Reading a nanobody interface through its mutants

The starting design is a 124-residue nanobody modelled against a thiamine-binding protein domain-containing protein. It sits across two target helices and reaches them with all three of its binding loops, CDR1, CDR2 and CDR3.

Target sequence: MANALVSIQILPRTPEGESVIPYVDRAIDIIKASGVPYRVAPLETTMEGELGALLAVVQQMNEAMTELGCPSVISQIKIYYNPGEGASMDRLLEKYPDGR

Starting design: EVQLVESGGGLVQPGGSLTLSCAASGFTIDKRFMAWYRQAPGKKRELVAGILGKYVIRYMDSVKGRFTISRDNAKNSVYLQMNSLRAEDTAVYYCATERDSSYGKGGFDNLDLWGQGTLVTVSS

Here is the predicted structure of the unmutated complex.
Amino acid sequence: MANALVSIQILPRTPEGESVIPYVDRAIDIIKASGVPYRVAPLETTMEGELGALLAVVQQMNEAMTELGCPSVISQIKIYYNPGEGASMDRLLEKYPDGR
Amino acid sequence: EVQLVESGGGLVQPGGSLTLSCAASGFTIDKRFMAWYRQAPGKKRELVAGILGKYVIRYMDSVKGRFTISRDNAKNSVYLQMNSLRAEDTAVYYCATERDSSYGKGGFDNLDLWGQGTLVTVSS
């Protein structure tokens, strides 16, 4: 049962002014590979799961940016943590079934 | 030149165990999506397990709890420990990775460097 939602906007500084898009695509690949439920939005991606596991994905995402040659990375992160009632994107969005 | 070399396949009885090894050369494994795929006769190749770095490990549902992917950075190798083997695990097992880890290309779903494969046969 998921106890957290974690959203992230990853903002790598690219080498030589390259586009950020390929680097962000790599970061999204890492989320996809982790197998956690996630939802990509225009400004951020939200993951659902156990808090420790989600933060490990965040750590891997940041490390991947510097491994690709980015000198630095800013990550903007929000955490919703509810170990009692749990956390669900579907439950929070149920009255907006098409995202409107 | 980058390459992957698998070993450890063989014939095993149901309920038995095997360890597959994949030795990588020409690159370090800790930066790349590394995966084991398998292909049974007449079937599509399927992802068995994948690993990226320290924190991302993925298994197909039918092998969860029976198979363990791991890596040894000092030996630049990835392993697949297969326990409680069943007849349906019979396949050629391939180690795979991305030739170039520079950008997002679909993660485990778009790997383009493959080993030769090692045959695992589970039979009484």

Numbering is sequential along each chain and follows no antibody scheme. The binder's F33 and much of CDR3 face the target helix spanning P22 to S34, where binder E98 and D109 form salt bridges with target R26 and K32, respectively. CDR2 reaches from there to the second helix, around target Q60.

Every structure and effect on binding described here comes from computation, with no experiment behind it. Each mutant changes one binder residue in the baseline, the best design so far, and is compared with that design. Only improvements are carried forward.

In CDR3, G106 hydrogen-bonds through its backbone to target D29. Is G106->R harmful or helpful?

Result: Harmful, by prediction. The mutant has no reliable bound arrangement. Although arginine could in principle pair with aspartate, this part of the loop may need glycine's small size or flexibility.

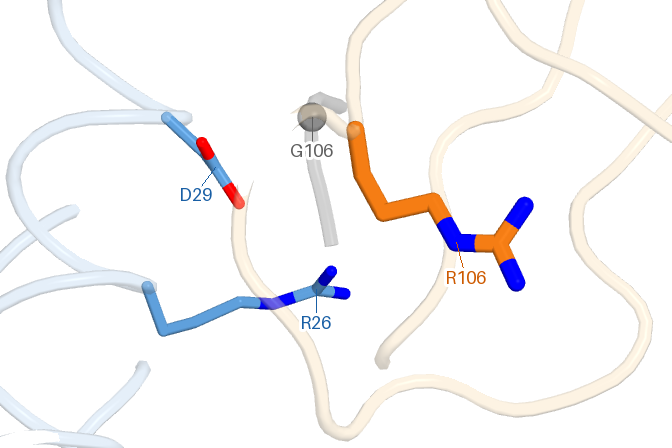
G106->R beside target R26 and D29, with the old side chain gray, the new one orange and target residues blue. Throughout, dashed lines are the polar contacts of just the one model drawn; the text counts only contacts that most of the models share.

Neighboring G107 only grazes target D29. True or false: the G107->D mutant is predicted to bind less tightly than the baseline.

Result: True, and by a wide margin. Its placement becomes uncertain. An acid beside target D29 could be repelled, and losing glycine could also strain the loop.

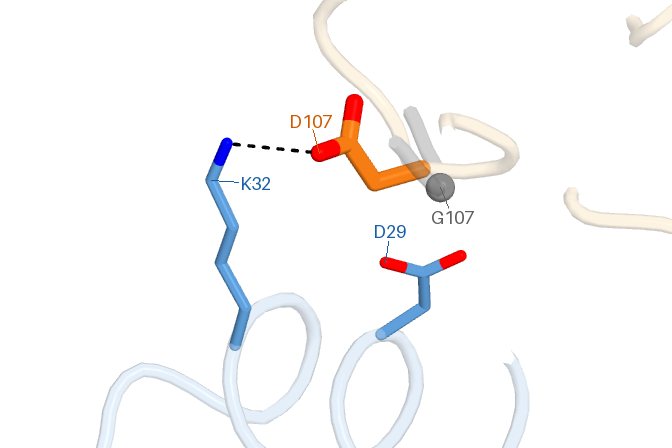
G107->D with target D29 and K32.

Y55 in CDR2 lies against target A56, Q59 and Q60, hydrogen-bonding to Q59 and, through its backbone, to Q60. Is Y55->R likely to hurt the interaction?

Result: Yes, it is predicted to hurt badly, and no dependable pose emerges. Flexible, charged arginine probably cannot replace a flat ring resting on the helix.

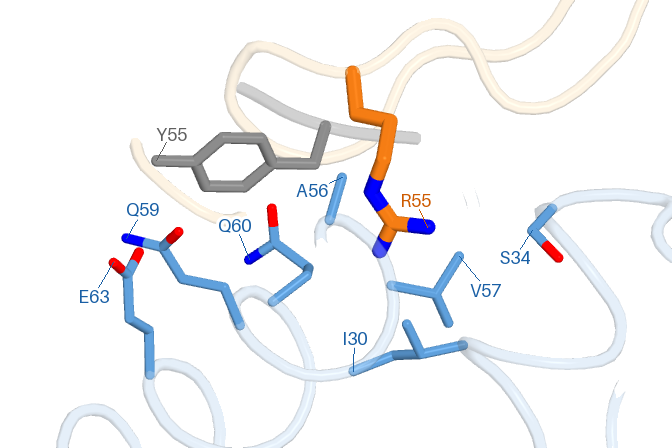
Y55->R laid onto the baseline's pose, among target residues including A56, Q59, Q60 and E63.

F33 in CDR1 covers target R26, D29, I30 and A33. Does F33->I help or hurt?

Result: Neither, in the model, so F33 stays. Isoleucine just brushes target A33, and the nanobody shifts. Binder V56 trades target A33 for V57, binder Y103 reaches target I30, and a backbone hydrogen bond to target R26 passes from binder K31 to S102. Binder L52 loses target Q60. The new contacts may offset the losses.

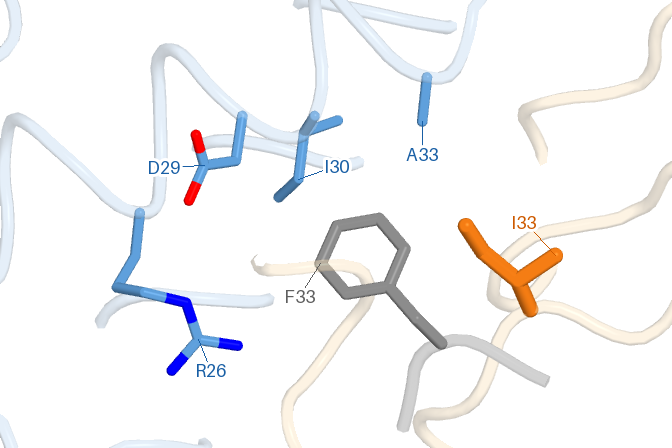
F33->I with target R26, D29, I30 and A33.

R58 in CDR2 hydrogen-bonds to the backbone of target K32 and touches target G35, just past the helix. Would R58->Q count as an affinity-maturing mutation?

Result: No, it erodes predicted affinity and leaves the pose in doubt. Arginine's reach and positive charge plausibly suit the exposed carbonyls at a helix end better than a shorter, neutral glutamine does.

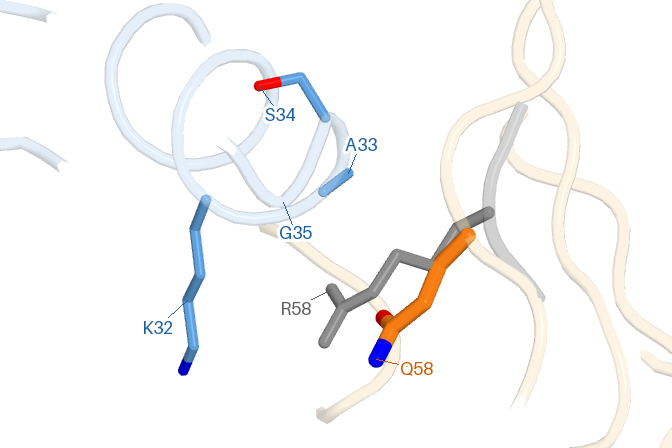
R58->Q laid onto the baseline's pose, with target K32, A33, S34 and G35.

Y103 in CDR3 rests on target P22 and Y23. Could Y103->V cost the binder some of its grip?

Result: Yes, the modelled grip loosens. Valine loses both contacts and only skims target R26 and D29. It is probably too short to reach the proline and tyrosine rings, which make good partners for an aromatic side chain.

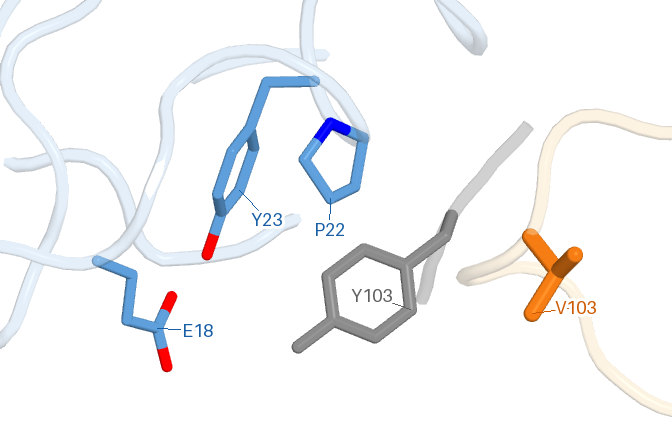
Y103->V with target E18, P22 and Y23.

L52 in CDR2 contacts target I30 and Q60. Is L52->H harmful or helpful?

Result: Neither, according to the prediction, and leucine is retained. Histidine keeps both contacts, suggesting that a ring fits here. Elsewhere, binder Y55 loses its backbone hydrogen bond to target Q60 and binder Y103 leaves target Y23, at little apparent cost.

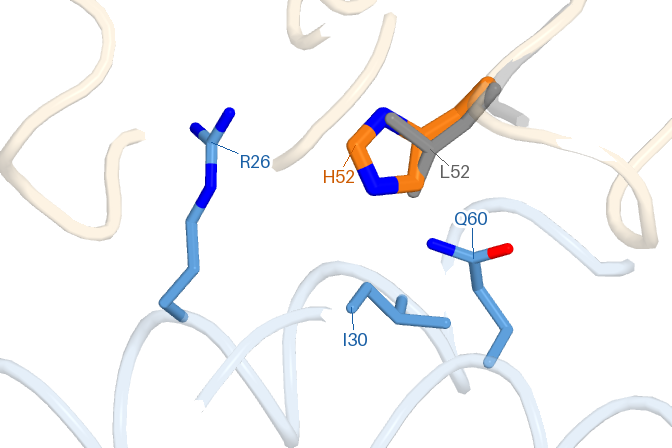
L52->H with target R26, I30 and Q60.

G104 in CDR3 lightly touches target P22, D25, R26 and D29. True or false: G104->R is expected to weaken binding.

Result: True, computed binding is weaker. The mutant cannot be placed with confidence. With the helix so close, there may be too little room for arginine, which could also be repelled by target R26.

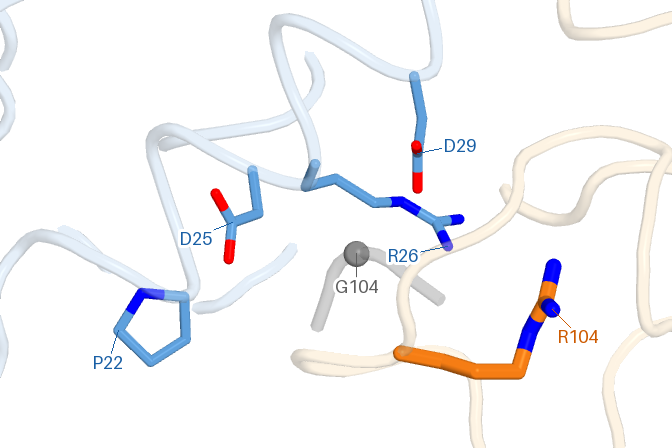
G104->R laid onto the baseline's pose, with target P22, D25, R26 and D29.

V56 in CDR2 sits between the helices, against target A33, S34 and Q60. Is V56->I likely to hurt the interaction?

Result: No, it is predicted to help, and this mutant becomes the baseline. Isoleucine keeps valine's contacts and adds target I30 and V57. Its extra carbon appears to fill a hydrophobic recess more completely.

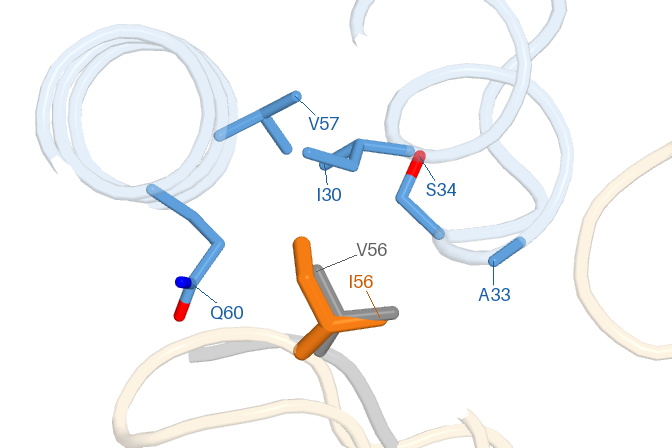
V56->I with target I30, A33, S34, V57 and Q60.

Binder Y55 still lies along target A56, Q59 and Q60, with hydrogen bonds to both glutamines. Does Y55->E help or hurt?

Result: It hurts predicted binding severely, leaving no trustworthy pose. Since replacements of either charge fare badly, the likeliest cause is the loss of tyrosine's broad, hydrogen-bonding ring.

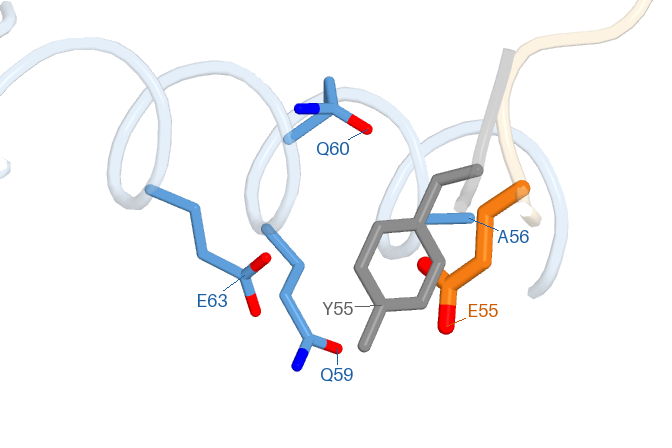
Y55->E laid onto the baseline's pose, with target A56, Q59, Q60 and E63.

S101 in CDR3 makes only glancing contact with target R26 and L68. Would S101->I count as an affinity-maturing mutation?

Result: Yes, predicted affinity rises, and I101 joins I56 in the baseline. The new isoleucine leans on target R26, perhaps using the nonpolar stem of that side chain. Binder R58 also moves its hydrogen bond from the backbone of target K32 to that of A33 and meets target S34, so the gain may not be wholly local.

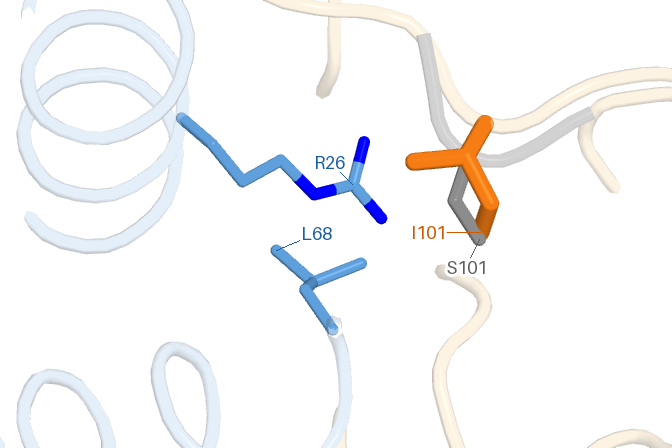
S101->I with target R26 and L68.

In this baseline, binder F33 still spans target R26, D29, I30 and A33. Could F33->I cost some grip in this setting?

Result: Yes, the computed grip loosens greatly. Isoleucine retains only a faint contact with target R26. Binder L52 gains target Q60 and binder Y55 hydrogen-bonds to target E63, but these do not compensate. The earlier tolerance may have depended on a shift that is less accessible with I56 and I101 present. A mutation that is neutral in one background can be costly in another.

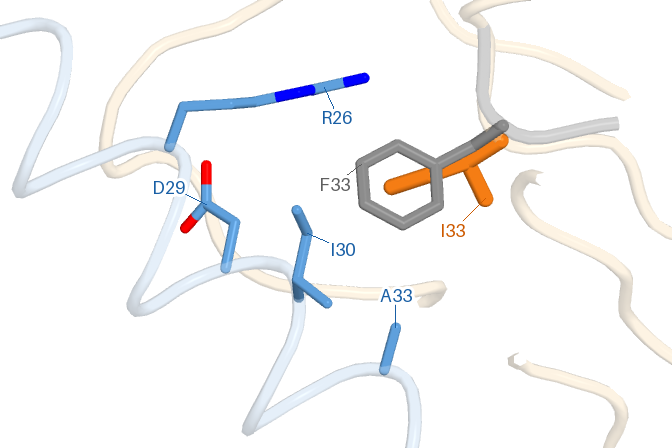
F33->I in the updated baseline, with target R26, D29, I30 and A33.

S102 in CDR3 now makes a backbone hydrogen bond to target R26. Is S102->I harmful or helpful?

Result: Harmful, the model suggests. The bond disappears, and isoleucine hardly reaches target D29. A bulky, branched side chain may disfavor the backbone shape that the bond requires.

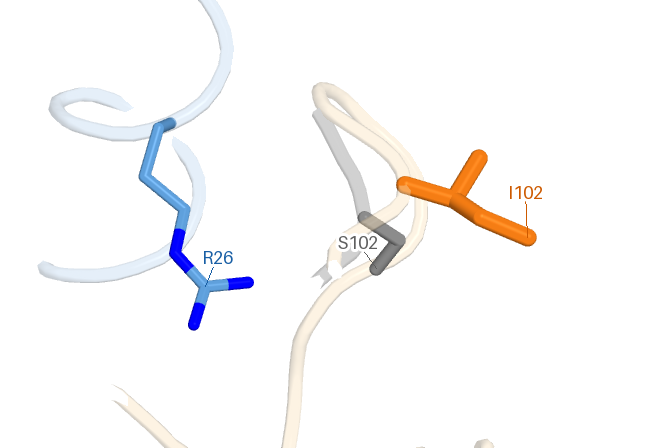
S102->I with target R26.

Binder I56 nestles among target I30, A33, S34, V57 and Q60. True or false: the I56->T mutant is predicted to bind less tightly than the baseline.

Result: True, modelled binding is far weaker. Threonine keeps only target A33, although binder L52 picks up target Q60. Taken with valine and isoleucine, this smaller, polar residue suggests that the recess rewards nonpolar bulk.

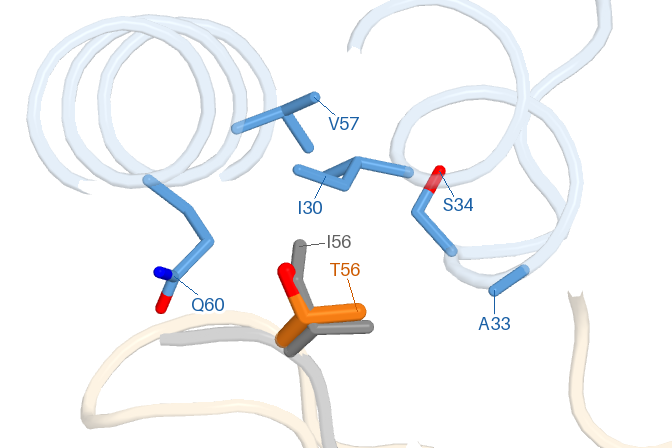
I56->T with target I30, A33, S34, V57 and Q60.

Binder L52 contacts only target I30 in the current baseline. Is L52->Y likely to hurt the interaction?

Result: No, it is expected to help, and Y52 enters the baseline. Tyrosine touches both target I30 and Q60. Binder R58 regains its bond to the target K32 backbone while leaving S34, and binder I101 loses its packing against target R26. Tyrosine's larger ring may bridge the helices better than leucine or histidine, though the contacts alone do not settle this.

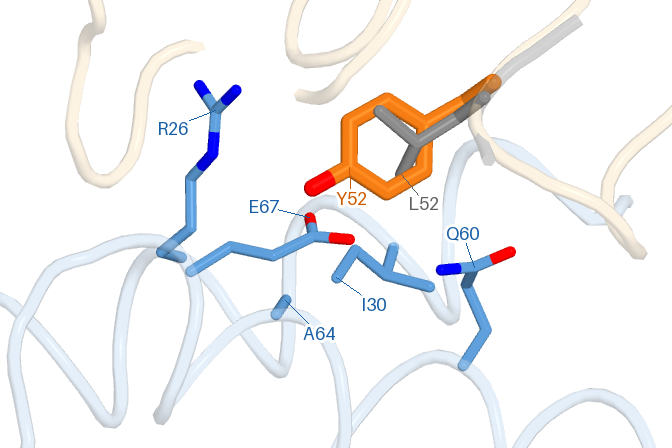
L52->Y with target R26, I30, Q60, A64 and E67.

G53 in CDR2 is just within reach of target Q60. Does G53->Q help or hurt?

Result: It hurts a great deal in the prediction. Glutamine finds no consistent partner, binder Y52 loses target Q60, and binder Y55 loses both its packing and its hydrogen bond with target Q59. Glycine probably permits the turn that positions both tyrosines.

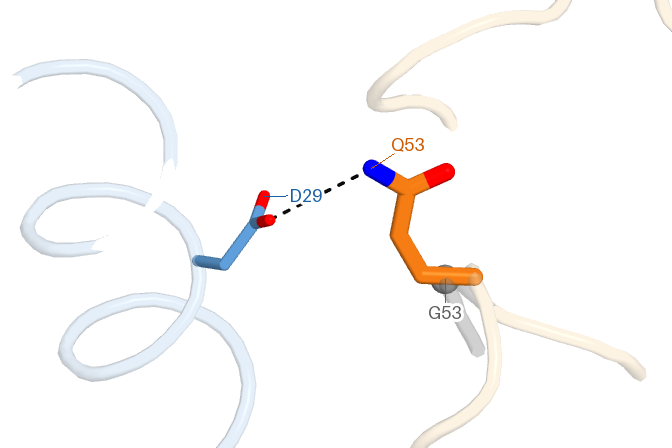
G53->Q with target D29, the old binder laid onto the mutant's pose.

Binder Y52 lies across target I30 and Q60. Would Y52->K count as an affinity-maturing mutation?

Result: No, predicted affinity falls sharply, and no convincing pose remains. Leucine, histidine and tyrosine are all accommodated here, so the likely problem is burying a charge beside hydrophobic target I30.

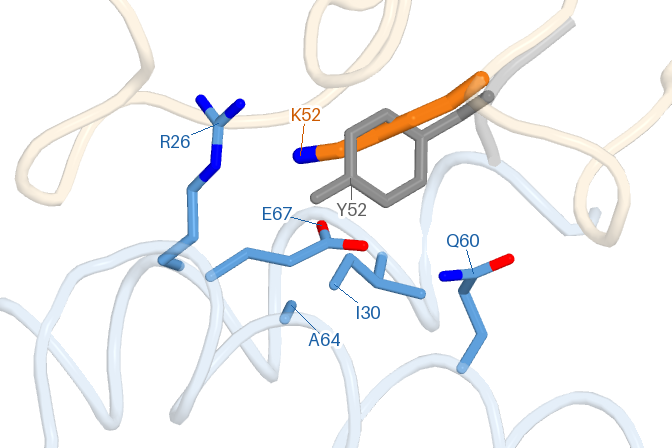
Y52->K laid onto the baseline's pose, with target R26, I30, Q60, A64 and E67.

The best design overall carries L52->Y/V56->I/S101->I. Its interface is modelled with confidence, and its predicted binding is far better than that of the starting design.

Final design: EVQLVESGGGLVQPGGSLTLSCAASGFTIDKRFMAWYRQAPGKKRELVAGIYGKYIIRYMDSVKGRFTISRDNAKNSVYLQMNSLRAEDTAVYYCATERDISYGKGGFDNLDLWGQGTLVTVSS

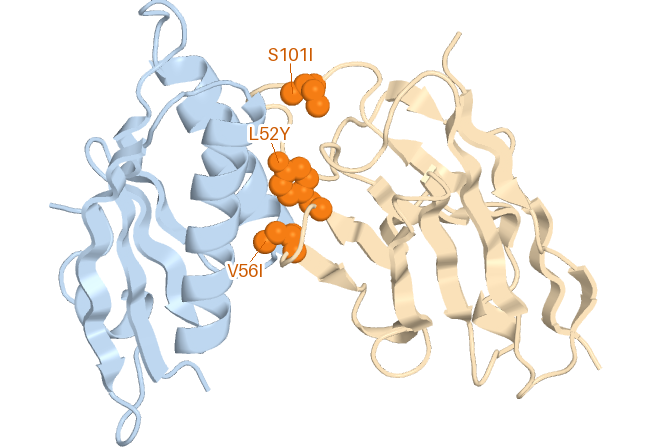
The final complex, with the target pale blue, the binder pale orange and the side chains that differ from the start as orange spheres.

For this target, the predictions favor a binder that covers the area around target I30 and Q60 with hydrophobic and aromatic side chains: isoleucine at binder position 56, tyrosine at 52 and 55, and phenylalanine at 33. At the edges, they favor an arginine at 58 to meet the helix end, an aromatic ring at 103 beside target P22, and isoleucine at 101, although its packing does not persist in the final model. The salt bridges from binder E98 and D109 to target R26 and K32 remain, but no mutant tests them.

The predictions also favor keeping binder G53, S102, G104, G106 and G107 small, probably so that CDR2 holds its turn and the CDR3 backbone can hydrogen-bond to target R26 and D29. They argue against bulky or charged residues at those positions, against trading the aromatic rings for smaller or charged side chains, and against a small polar residue in the recess between the helices.